Designing a minibinder against ribonuclease H

The target is ribonuclease H from Burkholderiales.

Target sequence: MPLRHWTVYFDGSAMPNPGRMGAGAVITEPDGTRHTLSLASHAIGCNNEAELRALTLALEELKARGATAVLAYTDNSILVEQLGTPGARPIARMAGLFEDARALLESFEEASLRWVPRHRNHEADALARASLGVAPKPAARKAPKKRR

Starting binder: DSAVVETSSETLREPDRFAAAILERFESRRSLSFVRPLRRFLNRFVREDVSDDPDDGEFLSMLNYRDEQGRRKRYFFRLSVRDGRLELRVRQLN

Predicted structure:
Amino acid sequence: MPLRHWTVYFDGSAMPNPGRMGAGAVITEPDGTRHTLSLASHAIGCNNEAELRALTLALEELKARGATAVLAYTDNSILVEQLGTPGARPIARMAGLFEDARALLESFEEASLRWVPRHRNHEADALARASLGVAPKPAARKAPKKRR
Amino acid sequence: DSAVVETSSETLREPDRFAAAILERFESRRSLSFVRPLRRFLNRFVREDVSDDPDDGEFLSMLNYRDEQGRRKRYFFRLSVRDGRLELRVRQLN
């Protein structure tokens, strides 16, 4: 049997920043079945808080659906770095959120949190913004890069 | 506890050879405790979206899994590409 990894692309938005927070996620089952989340919060916060809350919501949904192995993707490199660095020092207000996210990641049999460039996360971003009633940003087009 | 490997970013053009070359470098440098988590990271990294030729960028990943003894293991991977150079940093978090 192939490995039973679930994937999730997630994003959070605060509109304005700071402001109301929204979360978006695209979940894919091992068999390719897709699910989306688009959820607004009553809470006020910054973009980084919104993205961390979106991670927590996505992981809870995955667990509720029975996932035991997870690949999670974000376009926020700060989130990956702070969750991956034991000495990271988030502001005190967010410290509990980071602890909760770490505990959730550890509760799976296997979990990875990986960064992807923004254009690879456009759908999750659109869902987060849609939860707040905001039109999606124009798709981040991959600009031609210099060749090596 | 950490380990670092540097090589040409050209190796990313052939993902299977990239994975093999990185593992060999860690084995030759006697960083054997990282071999298993590296295999888990590289297999996913290779099978997902290694872009054809990333010019500059960072690829960050945190991996959690249970080892054969049921112990929770956590590793952080940072793969950086800059000016034709690739650096992979691996750090054990627990």

All structures and changes in binding described here are computed, not measured.

1. The first candidate carries L60G. In the binder's second strand, L60 packs against target S77 and V80 and forms a backbone hydrogen bond with target W115. Predicted effect on affinity, L60G: strongly detrimental. No reliable binding arrangement emerges. Glycine removes the nonpolar side chain and makes the backbone more flexible, which probably weakens both packing and strand pairing.

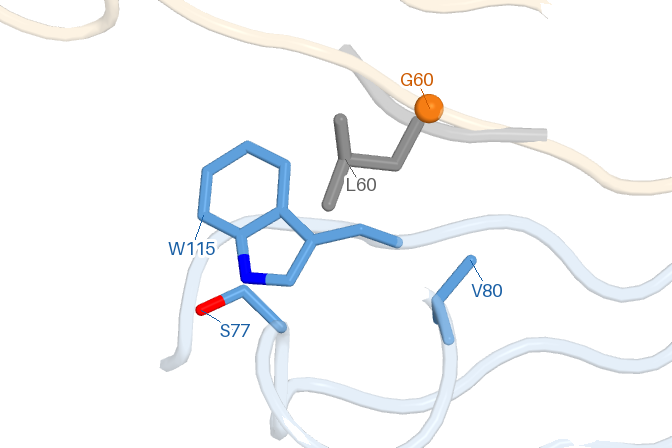
L60G beside target S77, V80 and W115, with the old side chain in gray, the new residue in orange and target residues in blue. Dashes in these pictures mark polar contacts in a single prediction; only those that persist from model to model count as bonds in the text.

2. Further along that strand, L63K replaces a leucine that rests against target E110. The short version for L63K: likely worse binding. The binder's placement becomes uncertain. Lysine might seem a natural partner for glutamate, but leucine's packing may be worth more here than an opposite charge.

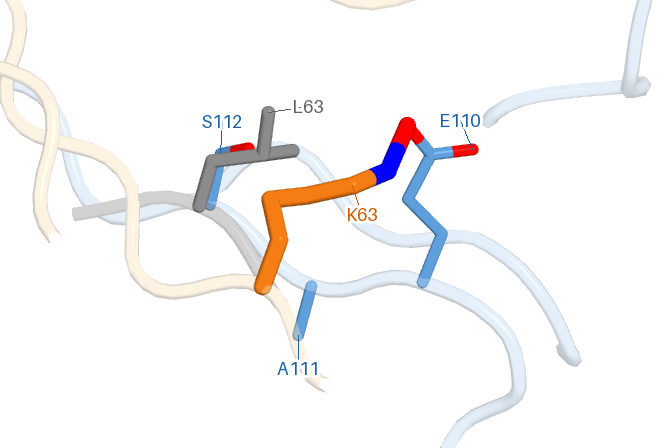
L63K with target E110, A111 and S112.

3. D55Y changes a binder loop residue that touches target K145 and forms a salt bridge with target R148. Adding D55Y to the binder should make binding weaker. The complex cannot be modelled with confidence. A plausible cause is the loss of a negative charge facing the target's basic tail.

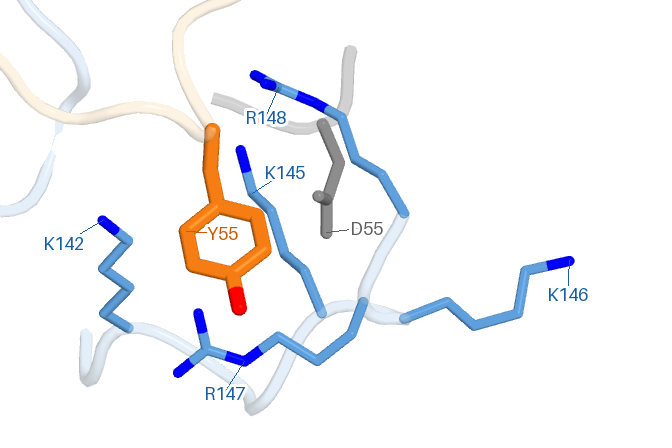
D55Y, overlaid on the earlier complex, near target K142, K145, K146, R147 and R148.

4. L60E puts an acid in place of the leucine lying against target S77 and V80. Following L60E, the complex is predicted to show severely impaired binding, with no dependable docking position. A carboxylate is costly to shield from water against valine, and nearby target E81 may also repel it.

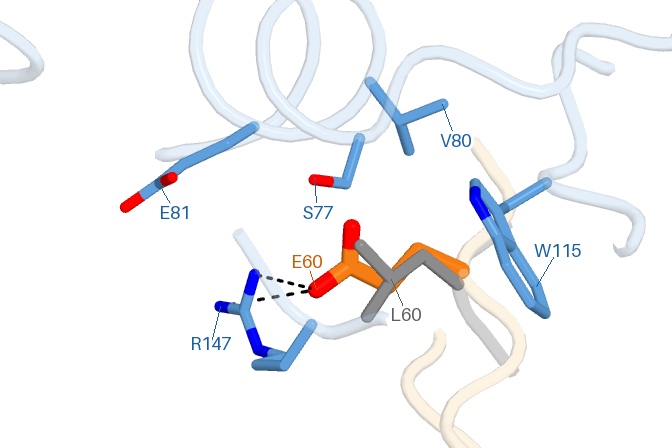
L60E with target S77, V80, E81, W115 and R147.

5. In the binder's third strand, R78D changes an arginine that forms a salt bridge with target E81. Predicted effect on affinity, R78D: detrimental. Where the binder sits is no longer clear. Reversing the charge presumably turns an attraction into a repulsion.

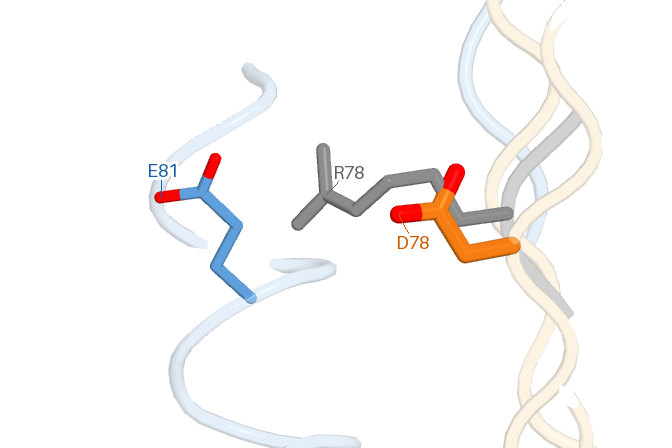
R78D opposite target E81.

6. L60A trims the leucine that contacts target S77 and V80 to a methyl group. The short version for L60A: likely worse binding. The placement is again unreliable, though the penalty is smaller than with glycine or glutamate. Alanine is nonpolar and less flexible than glycine, but probably too short to replace leucine's packing.

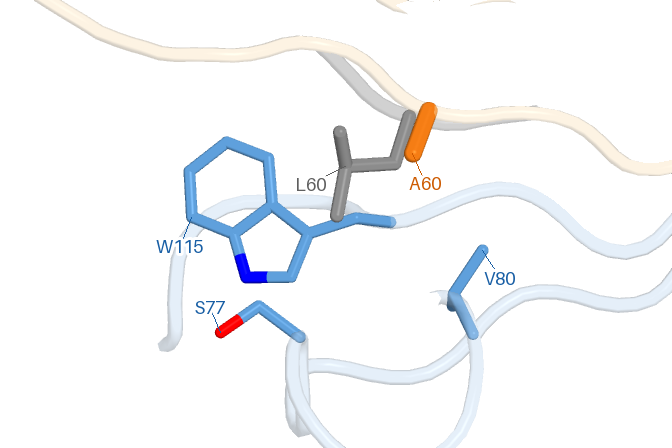
L60A, overlaid on the earlier complex, with target S77, V80 and W115.

7. Y65H swaps the ring of a second-strand tyrosine that lies against target E110. Adding Y65H to the binder should make binding much weaker. No trustworthy complex results. The smaller, more polar histidine may cover the glutamate's carbon chain less well, echoing the change at binder L63.

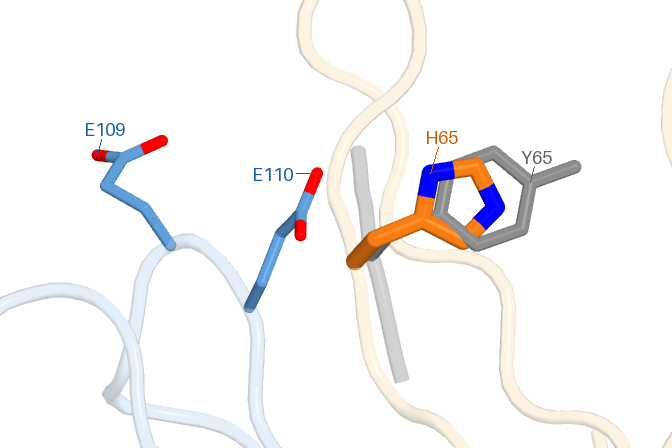
Y65H beside target E109 and E110.

8. D56N removes a charge early in the second strand, where D56 has no lasting contact with the target. Following D56N, the complex is predicted to show essentially unchanged binding. N56 finds no steady partner either, while binder R74 loses its close approach to the like-charged target R102. Charge at position 56 seems to matter little. The starting binder remains the best design so far.

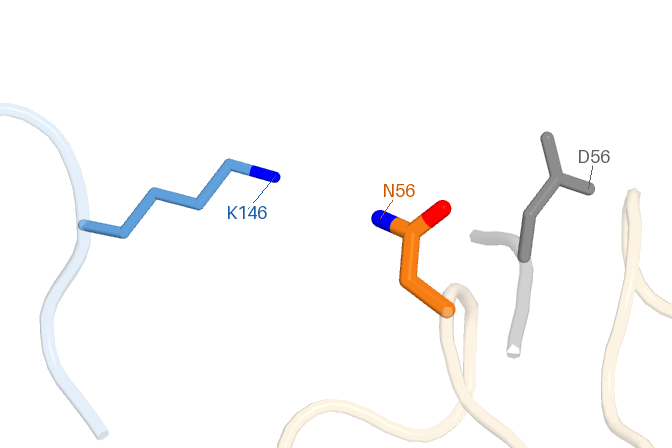
D56N near target K146.

9. S33R lengthens a serine in the binder's third helix that makes no consistent target contact. Predicted effect on affinity, S33R: beneficial. R33 has no regular partner on the target either, although binder N64 now packs against target E106. The contacts at position 33 do not explain the gain, which may be indirect. S33R is carried forward in the best design so far.

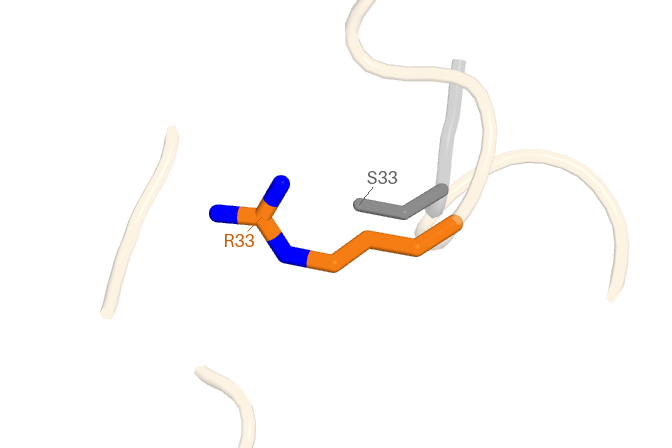
S33R, with no target residue close enough to be drawn.

10. L63K now goes into the binder containing S33R, again replacing the leucine against target E110. The short version for L63K: likely far worse binding. The binder has no well-defined position on the target. The same direction of change in both backgrounds supports the inference that this site prefers nonpolar packing to a complementary charge.

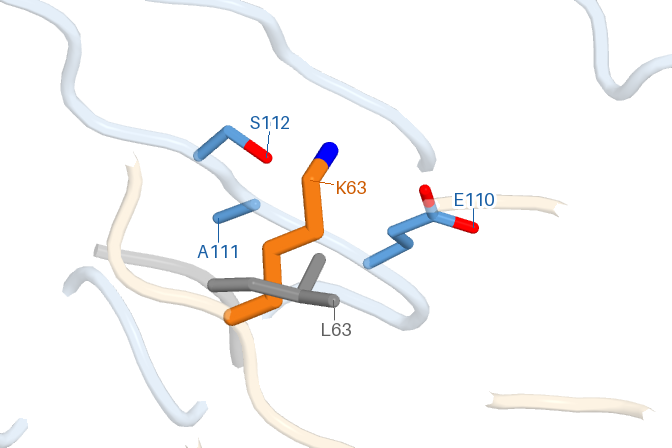
L63K, overlaid on the S33R complex, with target E110, A111 and S112.

11. M62E changes a second-strand methionine that, in the best design so far, packs against target G84 and L105 and pairs its backbone with target L113. Adding M62E to the binder should make binding tighter. E62 gives up that packing, keeps the L113 pairing and gains a backbone hydrogen bond to target S112. Binder S61 also bonds to S112, while binder N64 and R72 bond to the backbone of target A111 and E109, respectively. The gain may come from this richer hydrogen bonding along the strand rather than from the charge itself. M62E is kept alongside S33R.

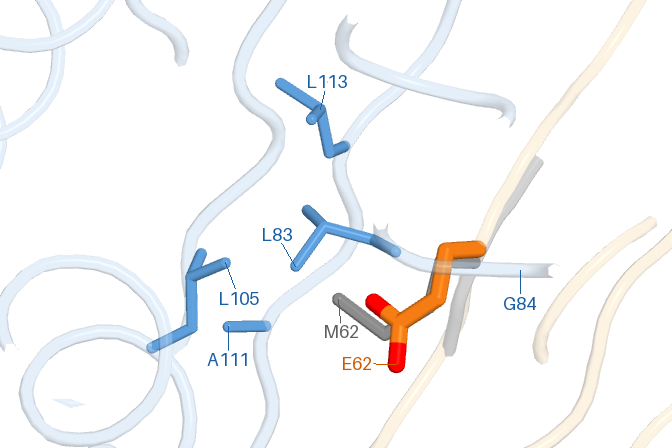
M62E among target L83, G84, L105, A111 and L113.

12. E62Y puts an aromatic ring at the same position, where the glutamate's backbone bonds to target S112 and L113. Following E62Y, the complex is predicted to show impaired binding. Y62 packs against target L105, but the binder shifts and both backbone bonds disappear. Binder R44 gains a salt bridge with target E110, and binder F45 meets target R114. Meanwhile, binder F41 and S61 lose their contacts with R114, and binder R72 loses its bond to target E109. The ring is probably too bulky to preserve the strand pairing that both methionine and glutamate allow. E62 stays.

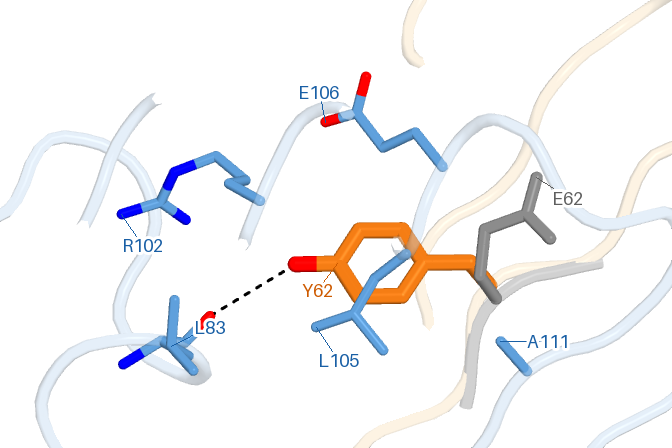
E62Y, with the old binder overlaid on the new complex, near target L83, R102, L105, E106 and A111.

13. F59T replaces a second-strand phenylalanine that lies against target R114 and W115. Predicted effect on affinity, F59T: beneficial. T59 trades that packing for a hydrogen bond to the W115 backbone. Binder S61 gains a bond to the backbone of target L113, and binder E48 packs against target R120. Threonine suits β-strands and offers a hydroxyl, so it may let the strands fit together more closely. F59T joins S33R and M62E in the best design so far.

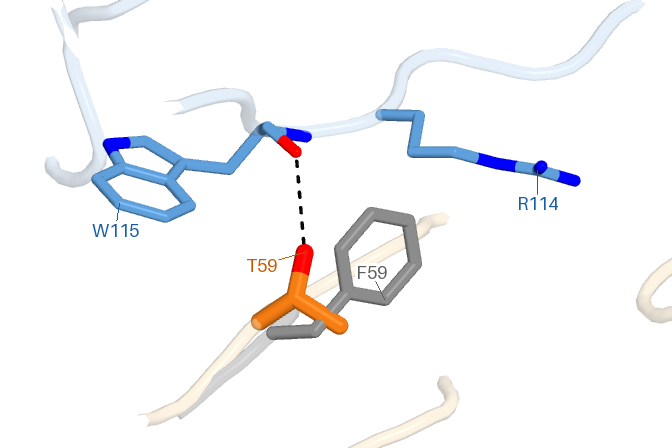
F59T beside target R114 and W115.

14. S51E changes a binder loop serine that only grazes target P117. The short version for S51E: likely far worse binding. The modelled placement becomes unreliable. So slight a contact does not explain the loss, though a longer, charged side chain might disturb a loop already rich in acids.

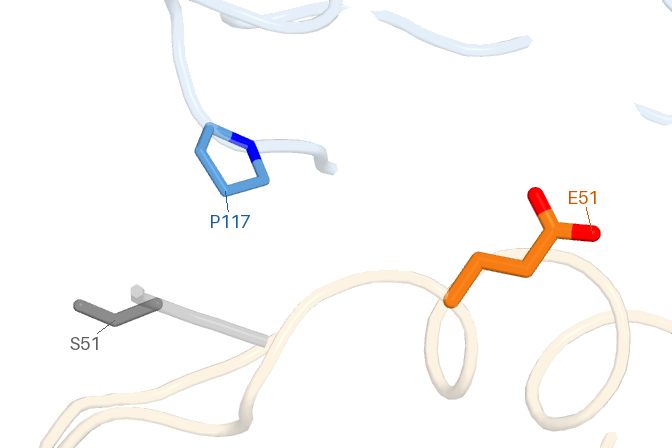
S51E, overlaid on the earlier complex, near target P117.

15. In the binder's fourth strand, R91Y replaces an arginine that lightly brushes target G84 and P86. Adding R91Y to the binder should make binding much weaker. No convincing arrangement is found. The original contacts again say little about why; a rigid ring may fit poorly where a flexible arginine can bend away.

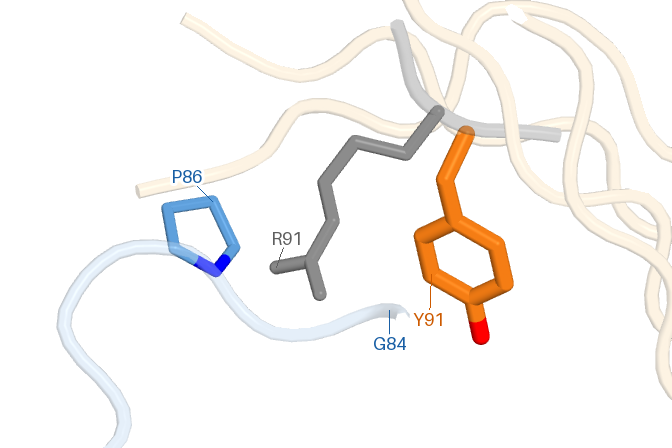
R91Y, overlaid on the earlier complex, near target G84 and P86.

The best design overall is candidate 13, combining S33R, M62E and F59T. It is predicted to bind far better than the starting binder, and its interface is modelled with confidence.

Final binder: DSAVVETSSETLREPDRFAAAILERFESRRSLRFVRPLRRFLNRFVREDVSDDPDDGETLSELNYRDEQGRRKRYFFRLSVRDGRLELRVRQLN

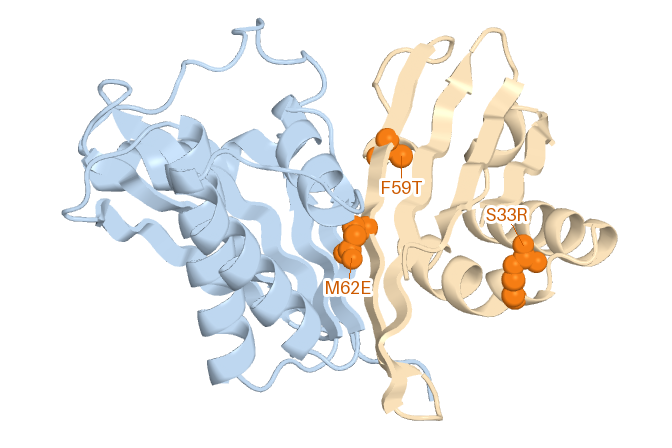
The whole final complex, with the target in pale blue, the binder in pale orange and the side chains that differ from the start as orange spheres.

For this target, the predictions favor a binder strand, positions 59 to 66, hydrogen-bonded to the backbone of target E109, A111, L113 and W115. Along it, they favor a small hydroxyl-bearing threonine at 59, a sizeable nonpolar leucine at 60 against target S77 and V80, and glutamate at 62. Binder L63 and Y65 are best left packing against target E110.

Around the strand, the modelled interface uses complementary charges: binder R40, R66, R74 and R78 pair with target E110, E109, E106 and E81, respectively, and binder D49 pairs with target R120. Of these, only R78 is tested by mutation. Arginine is also favored at binder position 33, for unclear reasons.

The predictions argue against shrinking or charging binder L60, and against tyrosine at 62, lysine at 63, histidine at 65 or aspartate at 78. At the edges of the interface, they favor keeping binder S51 over glutamate, and D55 and R91 over tyrosine, since even a peripheral position may tolerate little change.